Nanobody mutations at the interface with a Parvibium lacunae DUF2384 protein

The starting design was a 124-residue nanobody set against a DUF2384 domain-containing protein from Parvibium lacunae. All structures and binding outcomes here were computed rather than measured, and numbering is sequential along each chain.

Target: MRSSNLHQSMSDPIDMQEGTLMDAISILKNEYPGDEAWVNYLSVFADNLDAQDDKSQYLAVIPDKQLAAILAVKMGKNATIWFSSPCSALEKRTPKDVFENEPMGGRVLRTLLMRMPI

Starting nanobody: QVQLQESGGGLVQTGGSLRLSCKASGRTSGLDSMAWSRQAPGKQREFVASIRLSDGATYYSGSVKGRFTVSRDNAKETVYLQMNDLKPEDSAVYYCAAYRWTWSGGIFDLNFYWGRGTQVTVSS

Predicted starting complex, target first:
Amino acid sequence: MRSSNLHQSMSDPIDMQEGTLMDAISILKNEYPGDEAWVNYLSVFADNLDAQDDKSQYLAVIPDKQLAAILAVKMGKNATIWFSSPCSALEKRTPKDVFENEPMGGRVLRTLLMRMPI
Amino acid sequence: QVQLQESGGGLVQTGGSLRLSCKASGRTSGLDSMAWSRQAPGKQREFVASIRLSDGATYYSGSVKGRFTVSRDNAKETVYLQMNDLKPEDSAVYYCAAYRWTWSGGIFDLNFYWGRGTQVTVSS
């Protein structure tokens, strides 16, 4: 875990040595804090989620209502680009690929989002 | 690459006001947004407010909306958090954060930078 006065990124290397067999996606999946935590996380943004713009543009790319809504609030126009682009925090896989093809990939994305500083 | 320094924390009575500042220095060009989060002892860090630097759009958690205002001064690369009607539950370490999108080698990353935090204590 990085200290608070430093650049922090989920894309940074996790110790990957003999005796450490987990990659970043496995860590995010295993450390998912649970559905109650996810509901509480969404509730923090409830007013922002309710206030917003036509969500159809996000749902065309992000095929999950909760993810589409929270990504739109947190990332704005970049939400759909991010969802469709390789990112370092997911071992250069796209969030879309992880959501659709990784076993329990939804948990991976939820954990990642809940750890972002915003 | 980006250093964030918070200031303005302190002790204040319930119902009082404080104004926090966060100055960004270093490689600050291209920062998308700056934000405030807070963490009380034994609790998870929580989002407070953010401002998009390009257009000044602001976002607030429900717990602070109507009481807190985030604002910016792009000439100084400083953002502020005006906290009014403070309550004991607002007591926490307040952290400034900033983030930048990077597009390099086909990778689209969101990079975060954190300040060291400033303590706010609201007494009853």

CDR3 supplied most of the interface. Its Trp101, Trp103 and Phe108 covered a helical patch around the target's Met75, Asn78, Ile81 and Trp82, while Ile107 and Asp109 met the loop running from Ser85 to Lys92. The nanobody's Tyr99, Leu110, Phe112 and framework Trp114 gathered around the target's C-terminal Met116, Pro117 and Ile118. Each variant was built on, and compared with, the best design so far, called the parent.

1. Asp109Glu in CDR3 was predicted to diminish binding sharply. Glutamate kept the hydrogen bonds to the backbone and side chain of the target's Ser88 but no longer packed against it, and neighbouring Phe108 lost contact with the target's Ser85. With the charge unchanged, the extra methylene probably spoiled a close fit between the loops.

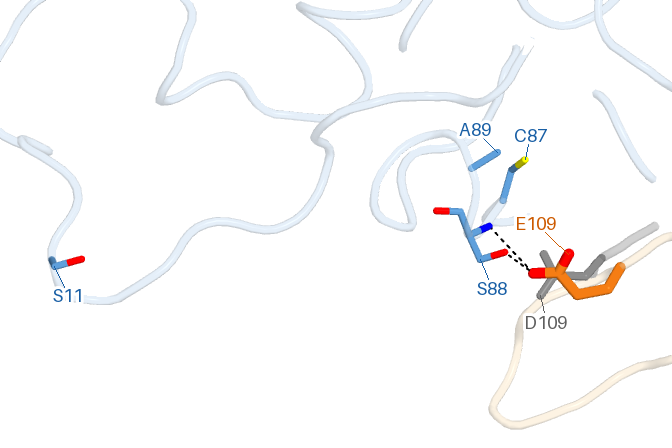
Asp109Glu near the target's Cys87, Ser88 and Ala89, with the old side chain gray, the new one orange and target residues blue. In every panel, a dashed line is a polar contact in that particular model; only those that persist from model to model count as bonds in the text.

2. Together, Asp109Gly and Phe112Ile in CDR3 were predicted to diminish binding severely. No reliable complex emerged. Glycine has no side chain to offer the target's Ser88, and isoleucine lacks the ring that lay on its Met116 and Pro117, so either mutation could have been responsible.

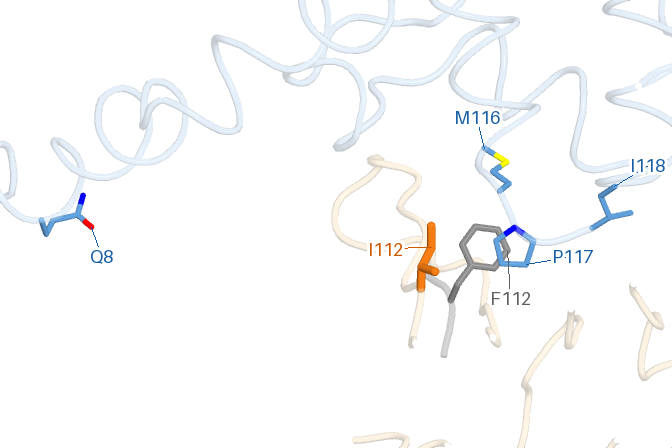
Phe112Ile beside the target's Gln8, Met116, Pro117 and Ile118.

3. The CDR3 combination Ala97Glu, Trp101Thr, Asp109Tyr and Asn111Ser was predicted to diminish binding greatly. The nanobody could not be placed with confidence. Plausible costs included removing the indole from the target's Met75, Asn78 and Trp82, crowding its Ser88 and putting a charge near its Pro117.

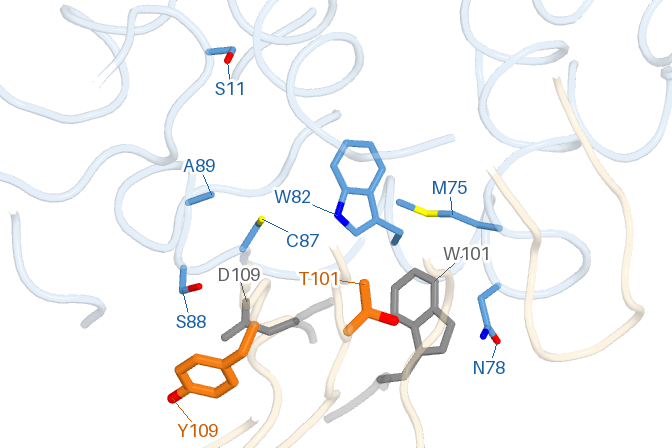
Asp109Tyr and Trp101Thr with the target's Met75, Asn78, Trp82 and Ser88.

4. Phe108Leu, Asp109Val, Leu110Tyr and Phe112Ile, all in CDR3, were predicted to diminish binding steeply. The pose was too uncertain to read new contacts. The set removed the rings lying on the target's Trp82 and Pro117 along with the carboxylate at its Ser88, leaving several possible explanations.

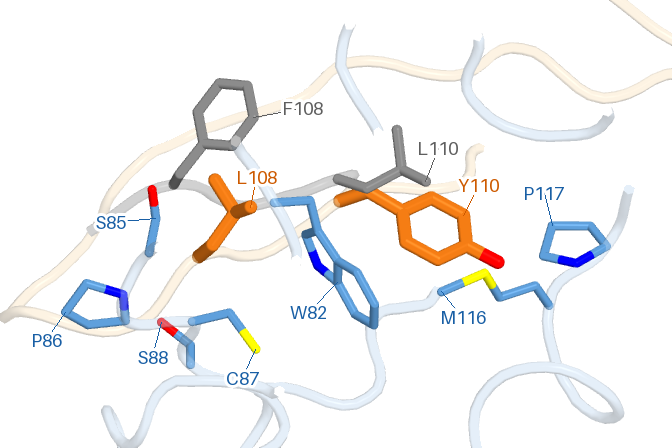
Phe108Leu and Leu110Tyr, laid onto the parent's pose, near the target's Trp82, Pro86 and Met116.

5. With Tyr99Trp, Ile107Lys, Asp109Ile and Leu110Trp in CDR3, binding was predicted to diminish drastically. There was no dependable pose to inspect. Isoleucine cannot reproduce aspartate's side-chain hydrogen bonds, and lysine may have been repelled by the target's Lys92, but no mutation could be singled out.

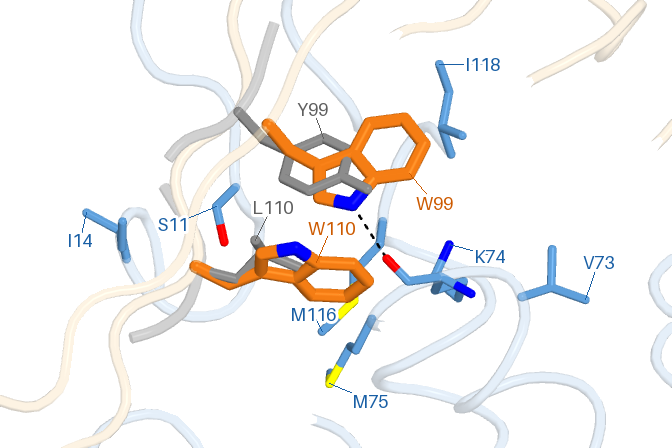
Leu110Trp and Tyr99Trp among the target's Lys74, Met75, Met116 and Ile118.

6. Tyr99Arg in CDR3 was predicted to boost binding, and this variant became the parent. Arginine kept tyrosine's packing on the target's Ile118 and added a hydrogen bond to the backbone of its Lys74. A long aliphatic stem ending in a hydrogen-bond donor seemed to suit both tasks. The nanobody's Ala35 also gained contact with Ile118, while Phe47 lost it and Gly62 gave up its backbone bond to the target's Val44.

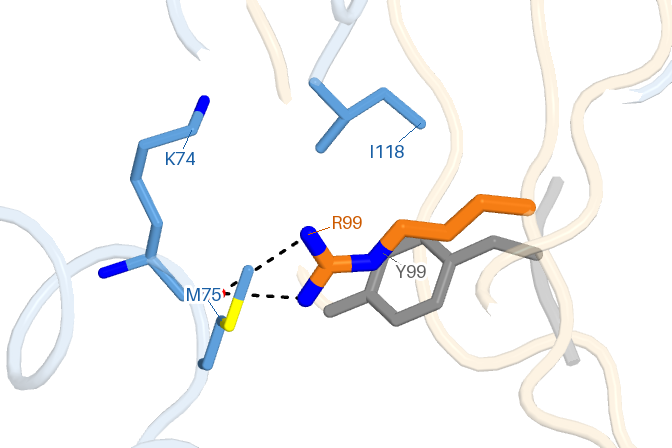
Tyr99Arg beside the target's Lys74, Met75 and Ile118.

7. Tyr59Leu in CDR2 with Asn111His in CDR3 was predicted to leave binding about the same, so the parent stayed. Leucine still rested on the target's Phe45 and Asn48 but no longer reached Val73. Histidine made no lasting contact where asparagine had only grazed the target, and the nanobody's Phe112 lost touch with the target's Met10. These contacts appeared to matter little.

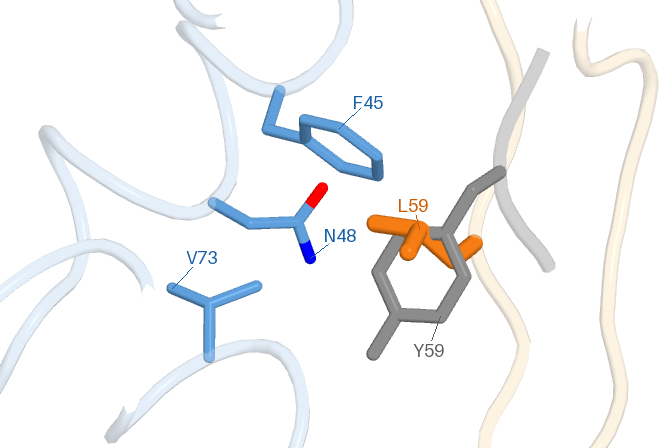
Tyr59Leu against the target's Phe45, Asn48 and Val73.

8. Ser54Glu in CDR2, joined by Gly106Thr, Ile107Leu and Leu110Phe in CDR3, was predicted to boost binding, and all four were carried forward. Previously free of steady contact, position 54 now formed a salt bridge with the target's Lys77. Phe110 extended leucine's packing on Met116 to include the target's Trp82. Leu107 preserved the contacts with Pro86, Cys87 and Lys92, Thr106 merely brushed the same loop, and the nanobody's Trp103 picked up Ser85. The charge pair and the broader hydrophobic cover were both plausible contributors, though neither was tested alone.

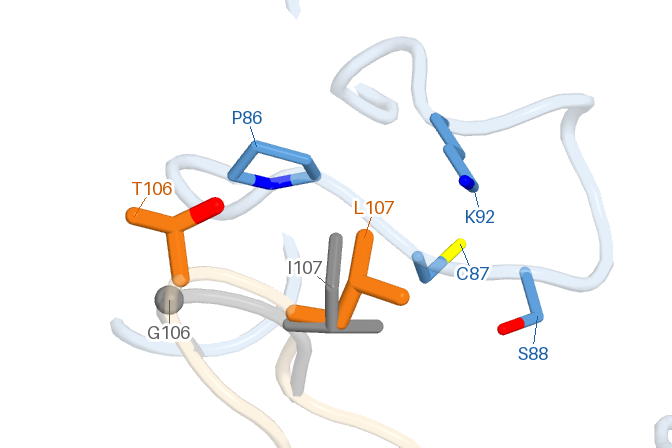
Ile107Leu and Gly106Thr along the target's Pro86, Cys87, Ser88 and Lys92.

9. The CDR3 pair Phe108Asn and Asn111Leu was predicted to diminish binding heavily. Asn108 retained the backbone hydrogen bond to the target's Pro86 and touched Ser85, but the ring's packing on Asn78, Ile81 and Trp82 disappeared, as did the contact between the nanobody's Trp103 and Ser85. Position 111 had no steady contact before or after, making the lost ring the likelier cause.

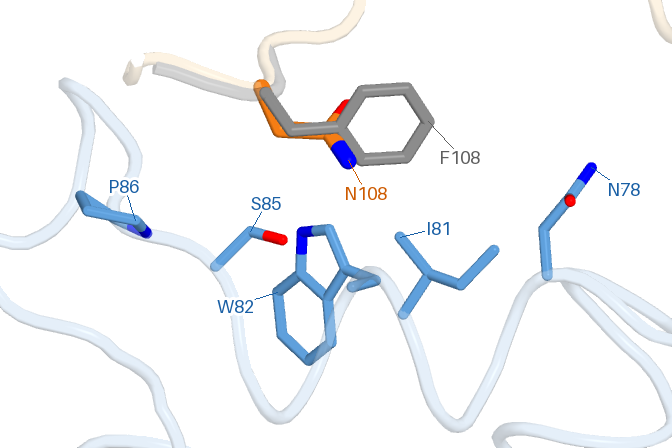
Phe108Asn facing the target's Asn78, Ile81, Trp82 and Pro86.

10. Gly56Ser in CDR2 was predicted to have little effect on binding and was not kept. Neither residue engaged the target consistently, so the added hydroxyl apparently had nothing to contribute.

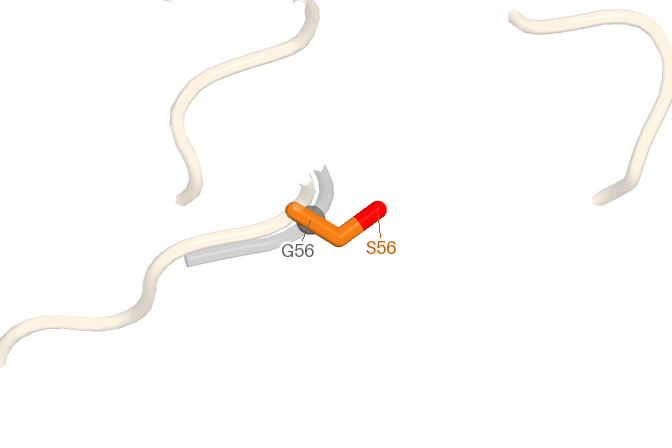
Gly56Ser, with no target residue close enough to be drawn.

11. Thr58Ala in CDR2 and Ala97Leu in CDR3 were together predicted to boost binding, giving a new parent. Position 58 bonded to the target's Asn48 through its own backbone, so trimming the side chain preserved that link. Ala97 had by now come to rest on the target's Ile118, and leucine reached Pro117 as well. Fuller packing against this hydrophobic tail was the more apparent explanation, although the mutations were not separated.

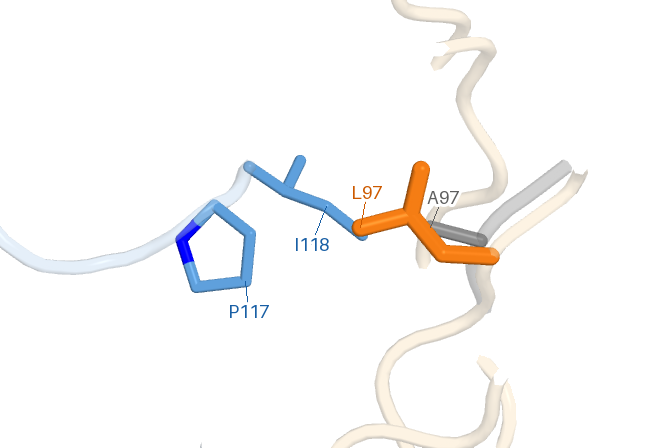
Ala97Leu next to the target's Pro117 and Ile118.

12. Ser50Gln in CDR2 with Ala98Ser, Asp109Ser and Phe112Tyr in CDR3 was predicted to diminish binding substantially. Ser109 had none of aspartate's hold on the target's Ser88, Ser98 lost a faint touch on Ile118, and the nanobody's Phe108 slipped off Asn78. Tyr112 hydrogen-bonded to the backbone of Ile118 but gave up the target's Gln8 and Met116. Added packing, including Gln50 and Phe47 on Ile118, evidently did not compensate.

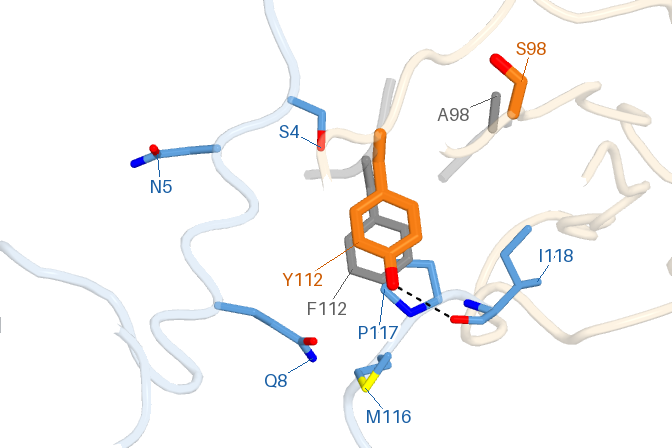
Phe112Tyr and Ala98Ser near the target's Gln8, Met116, Pro117 and Ile118.

13. Binding was predicted to diminish sharply with Thr106Gly, Leu107Ile, Asp109Glu and Phe110Leu in CDR3. Glu109 held only the side chain of the target's Ser88, Ile107 missed Cys87, and Leu110 left Trp82 and scarcely reached Met116. In CDR2, Arg52 and Ala58 lost their hydrogen bonds to the target's Ala72 and Asn48, respectively. Three of the mutations restored starting residues and the fourth repeated variant 1, so the cost may well have been shared.

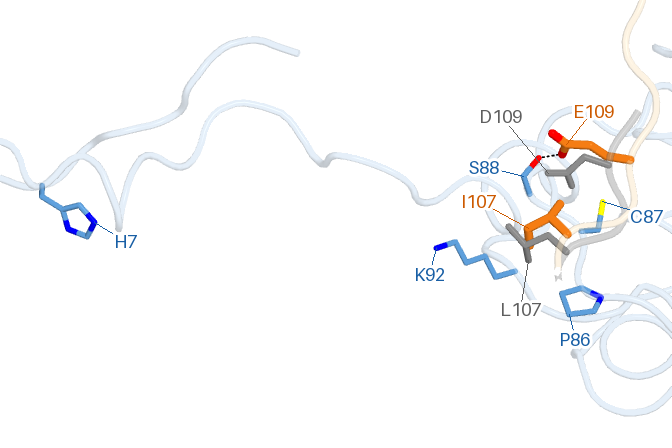
Leu107Ile and Asp109Glu beside the target's Pro86, Cys87, Ser88 and Lys92.

14. Leu107Tyr in CDR3 was predicted to diminish binding. Tyrosine remained against the target's Pro86 and Lys92 but lost Cys87 between them. A flat, bulky ring probably settled into this loop less well than a branched aliphatic side chain.

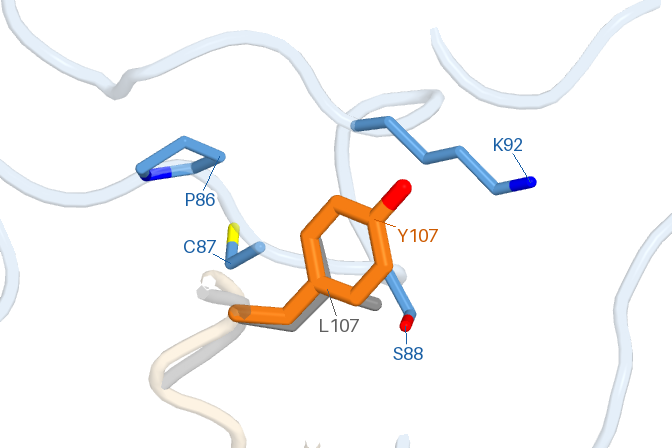
Leu107Tyr at the target's Pro86, Cys87, Ser88 and Lys92.

15. On its own, Asp109Leu in CDR3 was predicted to diminish binding severely. Leucine resembles aspartate in shape but has no polar tip, and it only skimmed the target's Ser88, without hydrogen bonds. The nanobody's Leu107 gained Ser88 and Phe110 gained Met75, while Phe108 lost Asn78. Read with variant 1, this suggested that the position needed both polarity and a short reach.

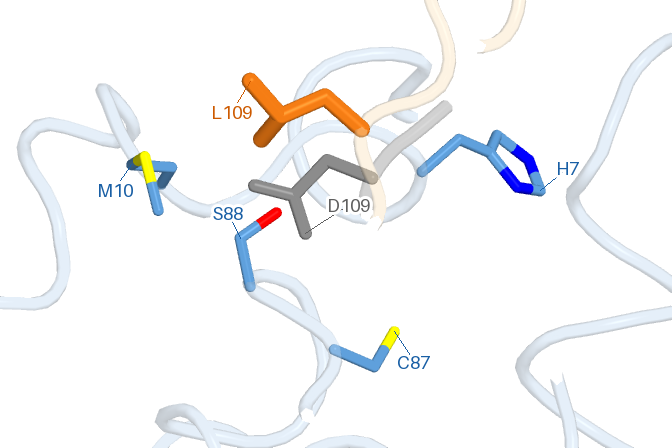
Asp109Leu near the target's Cys87 and Ser88.

16. Arg99Phe, Asp109Glu, Phe110Leu and Asn111His in CDR3 were predicted to diminish binding greatly. No trustworthy pose was obtained. Phenylalanine could not supply arginine's hydrogen bond to the target's Lys74, leucine offered less surface to its Trp82 and Met116, and Asp109Glu had already fared badly alone. Their individual shares remained unresolved.

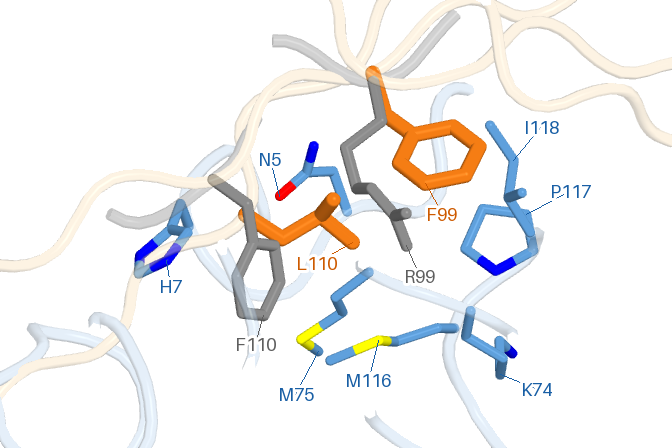
Phe110Leu and Arg99Phe, laid onto the parent's pose, near the target's Lys74, Met75, Met116 and Ile118.

The best design overall was variant 11, carrying Ser54Glu, Thr58Ala, Ala97Leu, Tyr99Arg, Gly106Thr, Ile107Leu and Leu110Phe. Its interface was modelled with confidence, and it was predicted to bind far better than the starting nanobody.

Final nanobody: QVQLQESGGGLVQTGGSLRLSCKASGRTSGLDSMAWSRQAPGKQREFVASIRLEDGAAYYSGSVKGRFTVSRDNAKETVYLQMNDLKPEDSAVYYCLARRWTWSGTLFDFNFYWGRGTQVTVSS

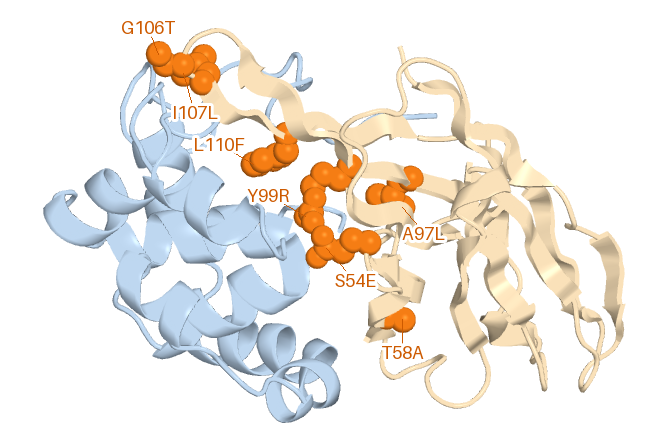
The whole final complex, with the target pale blue, the nanobody pale orange and side chains that differ from the start as orange spheres.

Against this target, the predictions favored a largely hydrophobic CDR3 with a few precisely placed polar groups. The clearest preference was for the nanobody's Asp109 at the target's Ser88, since every variant that replaced it fared much worse. Arginine at 99 was favored over tyrosine, apparently for reaching the target's Lys74 backbone.

Aromatic Trp101, Trp103, Phe108 and Phe110 covered the target's helical patch around Ile81 and Trp82, and aliphatic Leu107 fitted its Pro86 to Lys92 loop. The nanobody's Leu97, Phe112 and Trp114 enclosed the hydrophobic C terminus, although the evidence for these and the other rings came from contacts or combined mutations. CDR2 added hydrogen bonds from Arg52 and the Ala58 backbone, whereas the Glu54 salt bridge was not among the final model's contacts. Positions 56, 59 and 111 tolerated some change without benefit. The predictions argued against lengthening or removing the carboxylate at 109, putting tyrosine at 107, and stripping aromatic rings from the centre of the interface.